The target is a three-helix bundle dimerization domain-containing protein from an unclassified Rhodococcus.

Target sequence: MSPEEEQRQIKLVVDRLSLRYPEKTYAQVSDAVARAYGGFAGGRIRDFIPLLVERHADQELARAVVPVRP

Starting nanobody, numbered sequentially along the chain: QVQLVESGGGLVQAGGSLRLSCAASERIASFEVMGWFRQAPGKEREFVAAILVSDGRTDYADSVKGRFTISRDNNKNTISLQMNSLKPEDTAVYYCAALDRVNVSSGPGGTVHWGQGTQVTVSS

Predicted complex (target, then binder):
């Protein structure tokens, strides 16, 4: 998978999760995806990355459904 | 030590079908993701399909969407690749791969395990 295709696939992850979490802003979803994506450095098979990122960002967004405000 | 063994390769006419299997030496629930890659002579290894073992979510290379289906069978500790409408361009050695479960918040990911490969030859 080329770096350009990887970035395209990550953009699609943000789009899908934004639809799944309409109560989240695009920035909130994009930031969660970026955090998950940043965790996959090194010798991983890059072609698995979009699936892994989506699962982990989805888990993070689901946990943040009930925020606590100071 | 994790071992992955592919089977089901062979020679088939264009338009035909094959089903590949990948047997794991451990329960496949111990992996985060499993998948298939292929390598034709003189070309780089390319992604074919993947499945997230825990929830069954799948992804496919554009070149195989609608023709290939990845599946899992937890009872047999296998994943399979159903390949329909085969083309000469699908001729390659097909490899099974598995990624150990990892926590996204840590640095380097888990270990990748590879099978030995099975030859698929599609004649015109």
């Amino acid at each position: 998978m080329s770096p350009e295709e990887e970035q395209r696939q990550i953009k699609l992850v943000v789009d899908r999760l934004s639809l799944r979490y309409p109560e989240k802003t695009y920035a909130q979803v994009s930031d969660a995806v970026a955090r998950a994506y940043g965790g996959f450095a090194g010798g991983r098979i890059r072609d698995f990355i979009p699936l892994l990122v989506e699962r982990h960002a989805d888990q993070e967004l689901a946990r943040a459904v009930v925020p606590v405000r100071p | 030590q994790v071992q992955l063994v592919e089977s089901g390769g062979g020679l088939v006419q264009a338009g035909g079908s094959l089903r590949l299997s990948c047997a794991a030496s451990e329960r496949i629930a111990s992996f985060e993701v499993m998948g298939w890659f292929r390598q034709a002579p003189g070309k780089e290894r390319e992604f074919v399909a993947a499945i997230l073992v825990s929830d069954g979510r799948t992804d496919y290379a554009d070149s195989v969407k609608g023709r290939f289906t990845i599946s899992r069978d937890n009872n047999k500790n296998t994943i399979s690749l159903q390949m329909n409408s085969l083309k000469p361009e699908d001729t390659a050695v097909y490899y099974c791969a598995a990624l150990d479960r990892v926590n996204v918040s840590s640095g380097p990911g888990g270990t990748v395990h590879w099978g030995q490969g099975t030859q698929v030859t599609v004649s015109s």

Every structure here, and every gain, loss or lack of change in binding, was computed rather than measured.

## Variant 1: positions 50, 52 and 109

The first variant changed the binder's Ala50 to Asp, Leu52 to Pro and Gly109 to Arg. The predicted verdict was a loss, so the starting design remained the current lead. In CDR2, Ala50 had rested against target Phe48, and Leu52 against target Leu51 and Arg55, while Gly109 had no stable partner. The variant could not be placed reliably. A charge beside an aromatic ring or a proline constraining the loop may have been responsible.

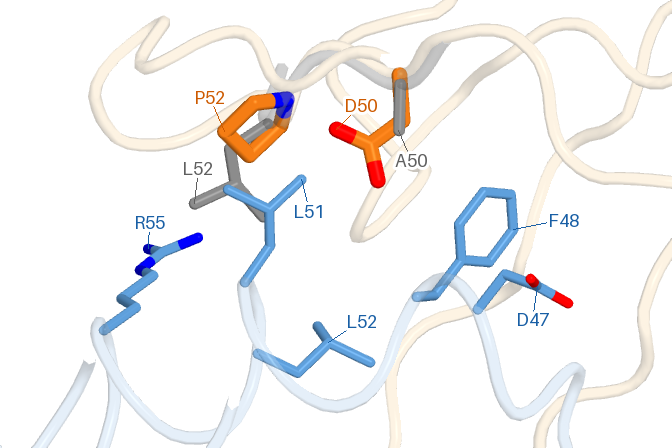
Ala50 to Asp and Leu52 to Pro, laid onto the earlier pose near target Phe48, Leu51 and Arg55, with old side chains gray, new ones orange and target residues blue. Here and below, any dashes link polar atoms that lie close in one sampled model; the discussion ignores those that don't recur across predictions.

## Variant 2: positions 59 and 104

Replacing Asp59 with Ser and Val104 with Tyr was predicted to leave the nanobody better able to bind, and this became the current lead. Ser59 kept the contact with target Leu51 without carrying a charge. In CDR3, Tyr104 lay against target Phe40 and His56 as valine had, though the contact with Ala36 dropped away. An aromatic ring plausibly suited those ringed neighbors, but either replacement could have supplied the gain.

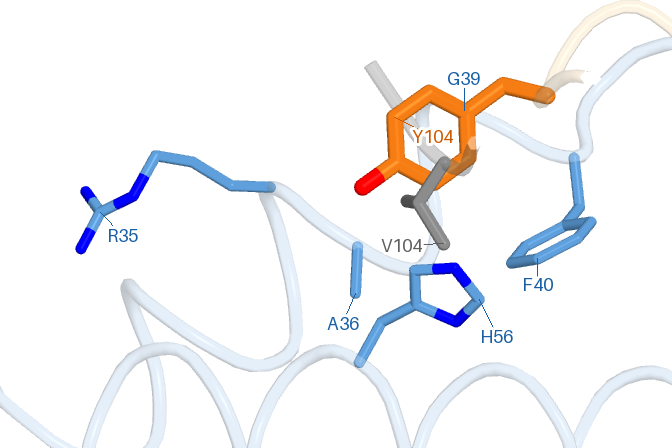
Val104 to Tyr, with target Ala36, Phe40 and His56.

## Variant 3: positions 33 and 99

Val33 to Ala with Leu99 to Arg left the modelled hold on the target much looser. Val33 in CDR1 and Leu99 in CDR3 had both leaned on target Phe48, and no dependable pose remained. Altering two of that ring's nonpolar neighbors may have been more than this lead could absorb.

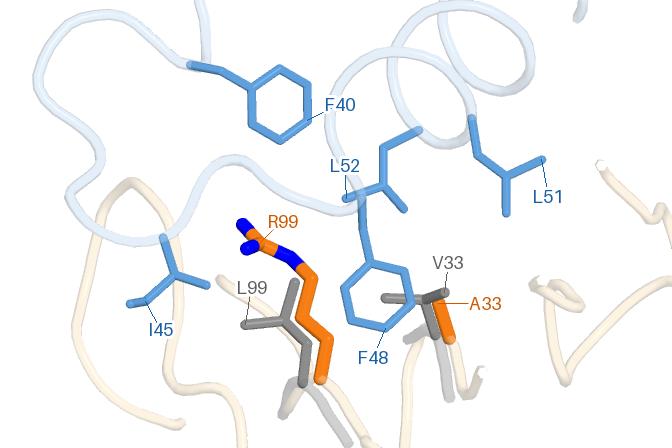
Leu99 to Arg and Val33 to Ala, with target Phe48 and Leu52.

## Variant 4: positions 50, 97 and 112

Introducing Ala50 to Val, Ala97 to Val and Val112 to Ile sharply lowered predicted binding. Ala50 had sat against target Phe48, Ala97 had grazed it, and Val112 had met target Ile45. Each replacement added nonpolar bulk, and the binding position became uncertain, perhaps through crowding.

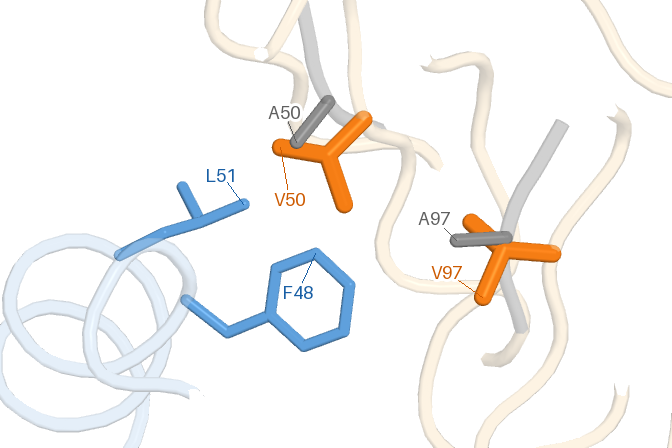
Ala50 to Val and Ala97 to Val, with target Phe48 and Leu51.

## Variant 5: positions 33, 59 and 106

The model suggested that Val33 to Ala, Ser59 to Asp and Ser106 to Gly left affinity far lower than before. The variant trimmed a side chain touching target Phe48, restored a charge beside target Leu51 and added flexibility at a CDR3 position with no regular contact. Without a trustworthy pose, these effects could not be separated.

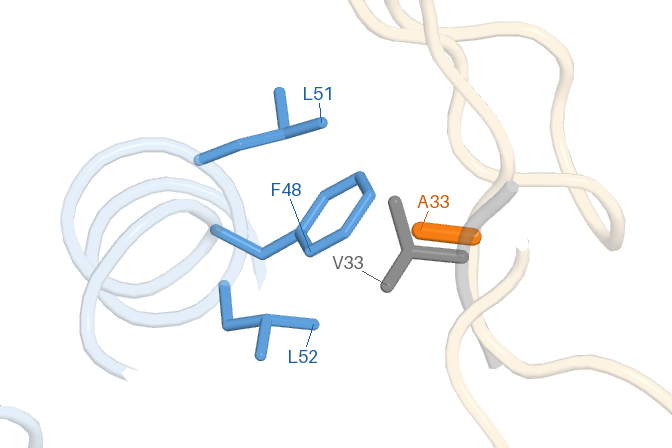
Val33 to Ala, with target Phe48, Leu51 and Leu52.

## Variant 6: positions 32, 97 and 106

Glu32 to Arg, Ala97 to Ile and Ser106 to Thr made a strongly affinity-reducing set in the prediction. Glu32 in CDR1 had touched target Leu52 and formed a salt bridge with target Arg55, so arginine probably traded attraction for repulsion. Ile97 also added bulk near target Phe48, while Ser106 had no lasting contact to lose. The complex was left unresolved.

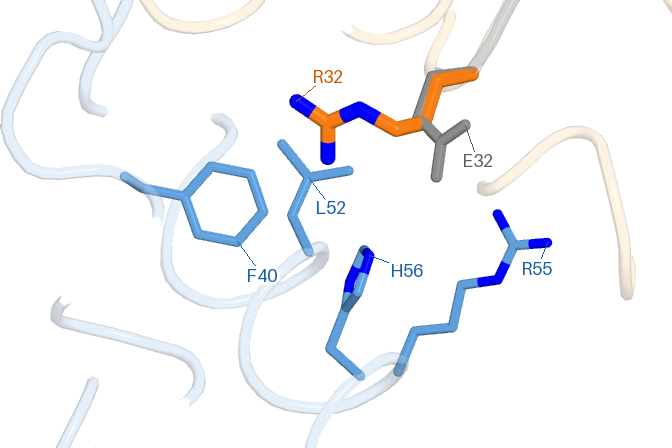
Glu32 to Arg, laid onto the earlier pose near target Leu52, Arg55 and His56.

## Variant 7: positions 52, 99 and 112

Next, the binder's Leu52, Leu99 and Val112 each became Trp. The computed verdict was a heavy loss. The original residues had met target Leu51 and Arg55, Phe48, and Ile45, respectively. The variant found no convincing fit, possibly because these sites lacked room for so many large rings.

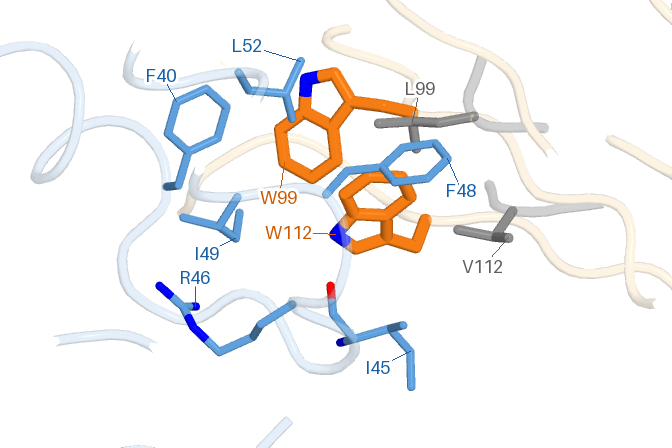
Val112 to Trp and Leu99 to Trp, with target Ile45, Phe48 and Ile49.

## Variant 8: position 99

Leu99 to Arg alone was expected to leave the nanobody far less able to bind. Leucine's contact with target Phe48 gave way to an uncertain pose. This lead apparently could not accommodate the longer, charged side chain beside that ring.

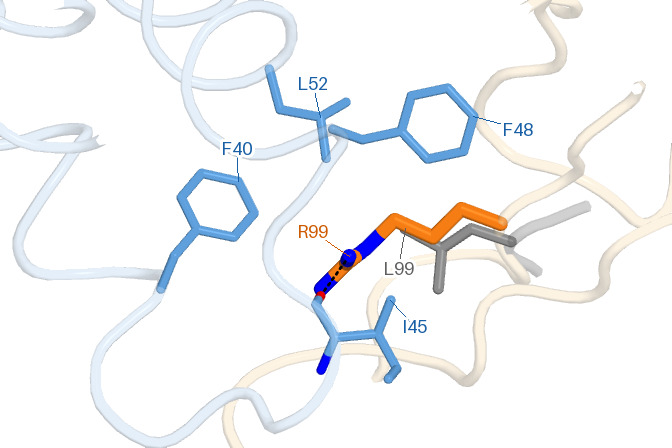
Leu99 to Arg, with target Phe40, Phe48 and Leu52.

## Variant 9: positions 28, 54 and 105

Ile28 to Thr, Ser54 to Ala and Ser105 to Lys tightened the predicted hold, and all were carried into the new current lead. Position 28 had no consistent contact before or after. Ala54 gave up serine's hydrogen bond to target Arg55 and only brushed it. Ser105 had just skimmed target Gly39, whereas Lys105 reached target Phe40, and binder Leu52 gained a contact with target Leu52. Lysine's long hydrocarbon stem may have helped, although it was not tested separately.

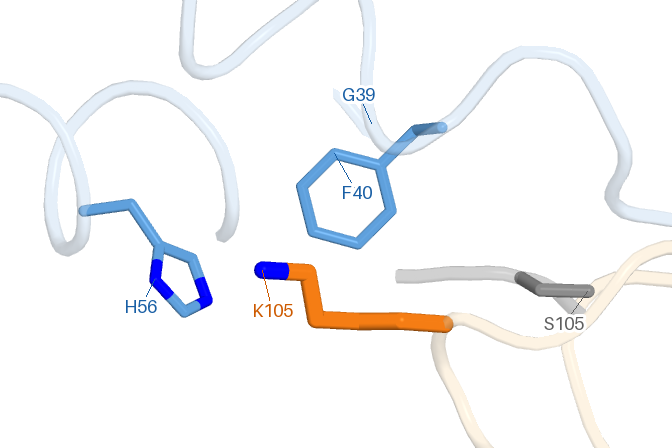
Ser105 to Lys, with target Gly39, Phe40 and His56.

## Variant 10: positions 33, 59 and 108

Introducing Val33 to Ala, Ser59 to Asp and Pro108 to Arg greatly lowered computed binding. Val33 had touched target Phe48 and Leu52, Ser59 had met target Leu51, and Pro108 had lightly brushed the target's Gly42 to Arg44 loop. No credible pose emerged. Besides sharing two replacements with variant 5, this one put a positive charge near target Arg44, a possible further cost.

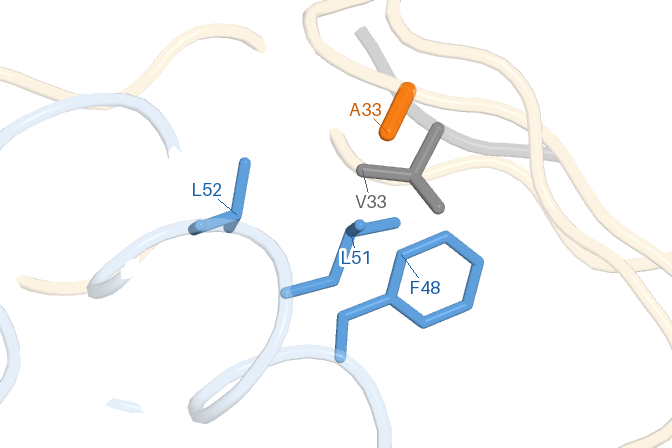
Val33 to Ala, with target Phe48, Leu51 and Leu52.

## Variant 11: positions 51, 57 and 110

According to the model, Ile51 to Val, Arg57 to Trp and Gly110 to Lys left affinity much lower. Arg57 in CDR2 had lain against target Leu51 and formed a salt bridge with target Asp58, which tryptophan cannot make. Ile51 had grazed target Leu51, and Gly110 had made a backbone hydrogen bond to target Arg44. Losing the charge pair or disturbing that backbone could explain why the pose became doubtful.

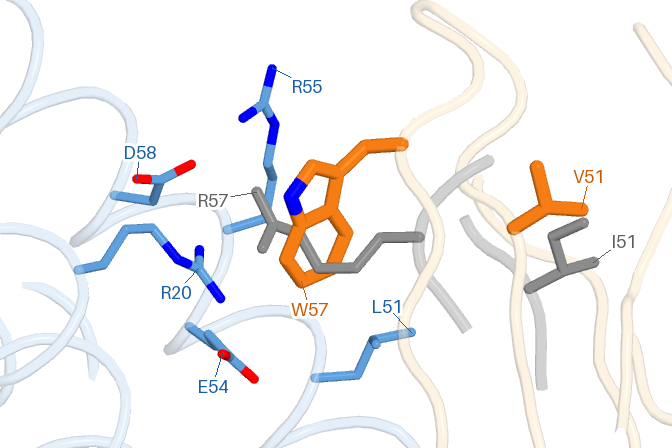
Arg57 to Trp and Ile51 to Val, with target Leu51, Glu54 and Asp58.

## Variant 12: position 52

The binder's Leu52 to Asp was a predicted affinity-enhancing change and became the current lead. Aspartate gave up the contact with target Leu52, kept those with target Leu51 and Arg55, and added a salt bridge to Arg55. Binder Ala54 and Asp55 also closed in on that arginine, and Lys105 reached target His56, while Ser59 left target Leu51. Matching the arginine's charge seemed to be worth more than the lost nonpolar contact.

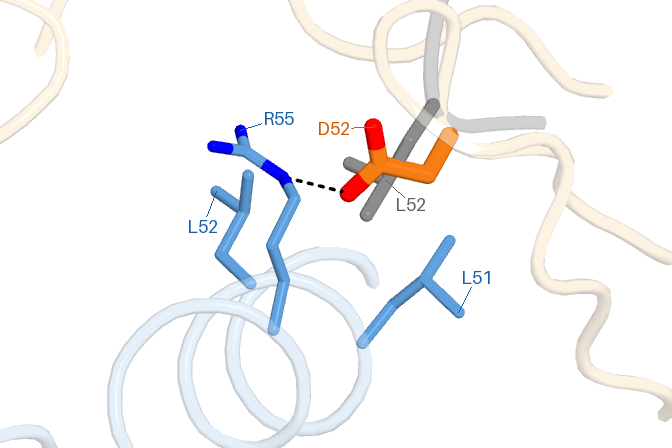
Binder Leu52 to Asp, with target Leu51, Leu52 and Arg55.

## Variant 13: position 109

Gly109 to Pro came next, and the predicted verdict was a large loss. Glycine had skimmed target Gly42 and Gly43, but proline held no stable contact. Binder Tyr104 lost its contact with target Leu52 and its hydrogen bond to His56, and Lys105 left target Phe40. In this lead, the stiffer backbone appeared to shift CDR3.

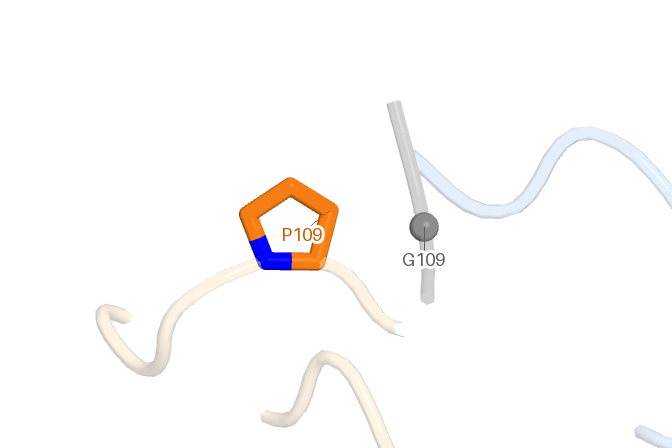
Gly109 to Pro, with the old binder laid onto the new pose and no target residue close enough to draw.

## Variant 14: positions 35, 99 and 106

Gly35 to Asp, Leu99 to Met and Ser106 to Ala were predicted to leave the binder far less able to engage the target. Gly35 had lightly touched target Phe48, Leu99 had rested on it, and Ser106 had no steady partner. The variant could not be positioned with confidence. An acid introduced beside Phe48 was a plausible culprit, though not an isolated one.

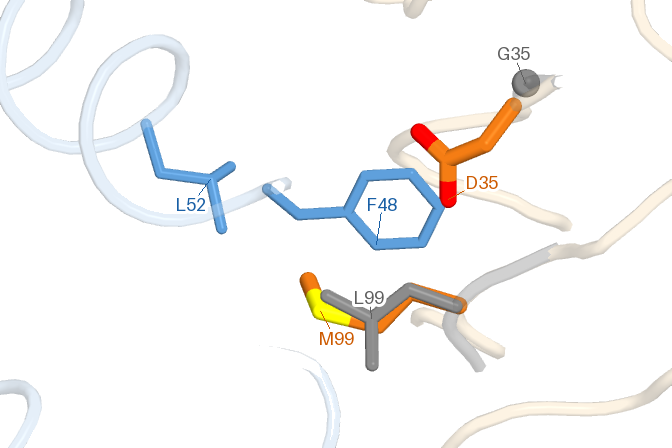
Leu99 to Met and Gly35 to Asp, laid onto the earlier pose near target Phe48 and Leu52.

## Variant 15: positions 33 and 52

Val33 to Ala with Asp52 to Leu made the modelled hold much looser. Ala33 kept target Phe48 but no longer reached target Leu52. The restored leucine touched target Leu52 again but lost the salt bridge to Arg55, and binder Ala54 and Asp55 withdrew from that arginine. New contacts elsewhere, including Ser59 with target Leu51, evidently did not compensate. This agreed with variant 12, although Ala33 may have contributed.

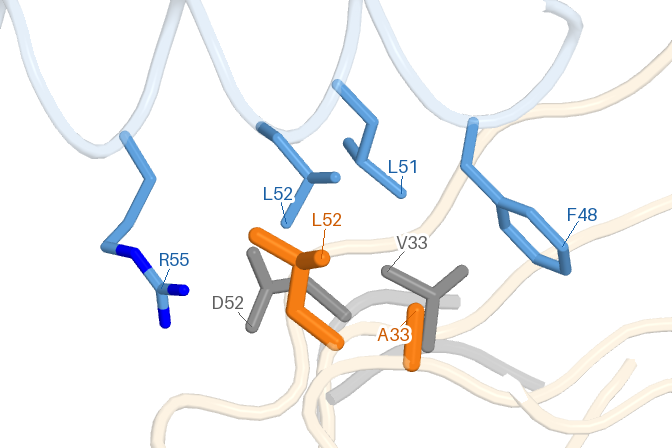
Asp52 to Leu and Val33 to Ala, with target Phe48, Leu52 and Arg55.

## Variant 16: position 99

Introducing Leu99 to Arg, now in the lead carrying Asp52, lowered predicted binding. Arginine kept target Phe48 and also reached target Phe40 and Leu52. However, binder Tyr104 lost target Leu52 and its hydrogen bond to His56, and Lys105 lost target Phe40. The arginine may have won its extra contacts by displacing its CDR3 neighbors.

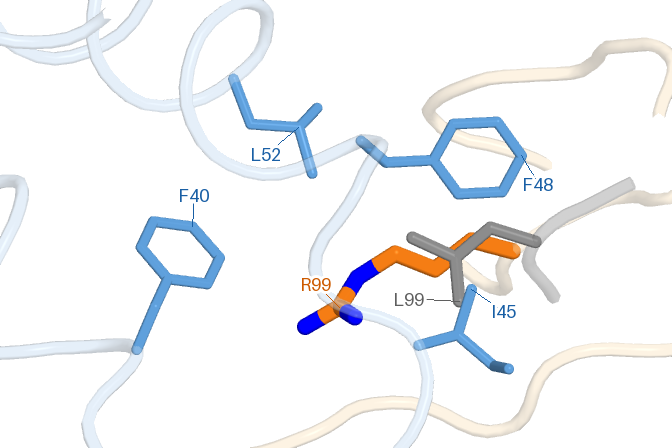
Leu99 to Arg, with target Phe40, Phe48 and Leu52.

## Variant 17: positions 33, 99 and 109

The model suggested that Val33 to Ala, Leu99 to Arg and Gly109 to Pro together left affinity higher than before, making this the current lead. Ala33 and Arg99 both touched target Phe48, and Pro109 settled against target Gly42 and Gly43, which glycine had only skimmed. Binder Ala97 gained a firmer contact with Phe48, Tyr104 moved off target Leu52 and onto Gly39, and Glu32 met target Leu52. The salt bridges from Glu32 to target Arg55 and from Arg57 to target Glu54 were lost.

Each replacement had previously appeared only in losing variants. Perhaps the smaller Ala33 made room for Arg99 while proline steadied the rearranged loop, but the gain could only be credited to the combination.

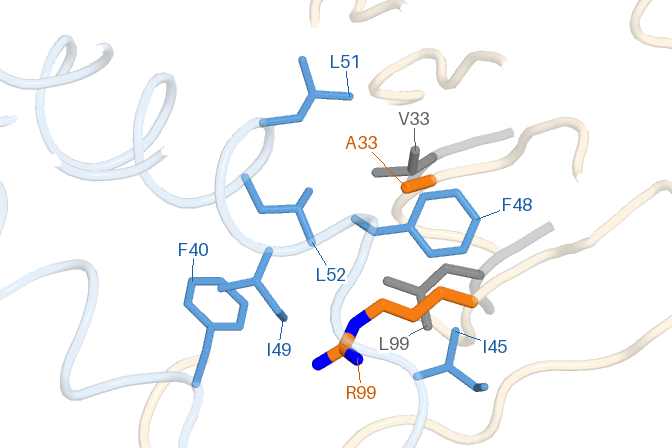
Leu99 to Arg and Val33 to Ala, with target Phe40, Phe48 and Leu52.

## Variant 18: positions 29 and 103

Ala29 to Leu with Asn103 to Pro was computed to be a strongly affinity-reducing change. Neither the CDR1 alanine nor the CDR3 asparagine had held a lasting target contact, yet the pose became unreliable. The contacts did not explain this result, though altered loop shape might.

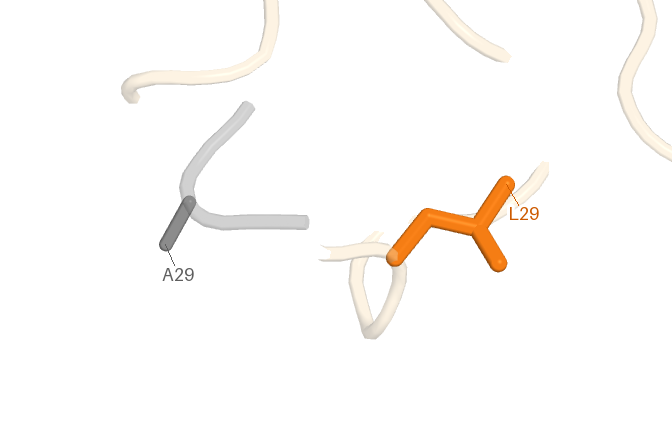
Ala29 to Leu, laid onto the earlier pose, with no target residue close enough to draw.

## Variant 19: positions 52, 104 and 109

This variant changed Asp52 to Met, Tyr104 to Asp and Pro109 to Val. The predicted verdict was a steep loss. Methionine could not keep the salt bridge to target Arg55, and valine replaced the ring lying against target Gly42 and Gly43. Tyr104 had covered target Ala36, Gly39, Phe40 and His56 and hydrogen-bonded to the Ala36 backbone, a span that aspartate was unlikely to match. No reliable pose survived.

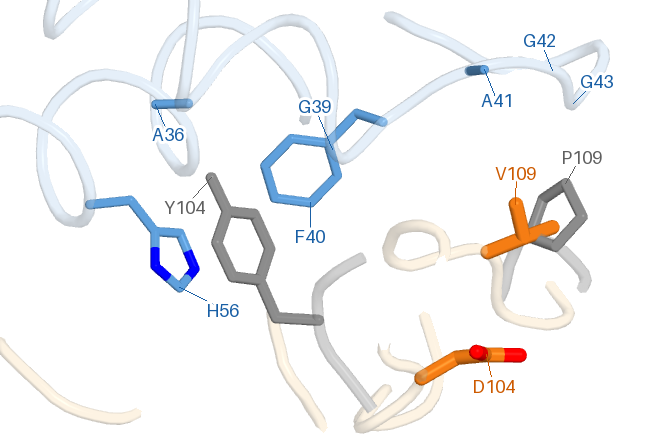
Pro109 to Val and Tyr104 to Asp, laid onto the earlier pose near target Ala36, Phe40, Gly42, Gly43 and His56.

## The resulting design

Variant 17 was the best overall, combining its replacements with those of variants 2, 9 and 12. It was predicted to bind far better than the starting nanobody, with a confidently modelled interface.

Final sequence: QVQLVESGGGLVQAGGSLRLSCAASERTASFEAMGWFRQAPGKEREFVAAIDVADGRTSYADSVKGRFTISRDNNKNTISLQMNSLKPEDTAVYYCAARDRVNYKSGPPGTVHWGQGTQVTVSS

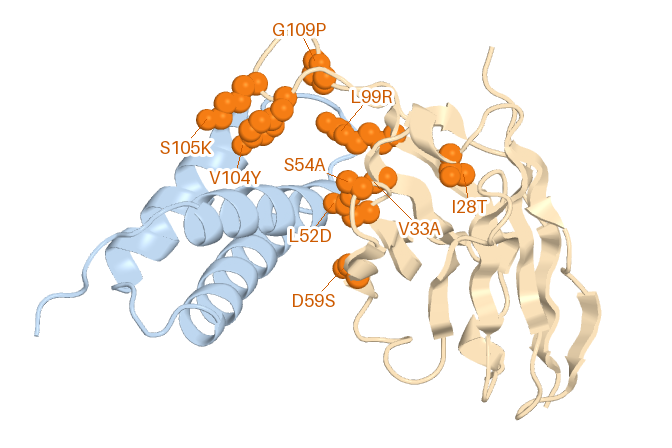
The whole final complex, with the target pale blue, the binder pale orange and side chains that differ from the start as orange spheres.

## What this target wants from a binder

The predictions favored a close fit around target Phe48 and Ile45. Binder Ala33, Ala50, Ala97 and Arg99 surrounded Phe48, Phe37 and Val112 touched both residues, and Trp114 met Ile45. Variants adding acids near Phe48 or bulk at positions 50, 97 or 112 all fared badly, though always with several replacements at once.

On the neighboring target helix, the predictions favored complementary charges: Asp52 for target Arg55, the clearest single gain, and Arg57 for target Asp58. Framework Asp62 also paired with target Arg8. In CDR3, the favored arrangement put an aromatic Tyr104 against target Phe40 and His56, Lys105 beside target Gly39, and Pro109 on target Gly42 and Gly43.

The predictions argued against removing the charge pairs at positions 52 and 57, or assuming that loop residues without contacts were free to change. They also argued against adding Arg99 or Pro109 alone, since these were favored only together and alongside Ala33.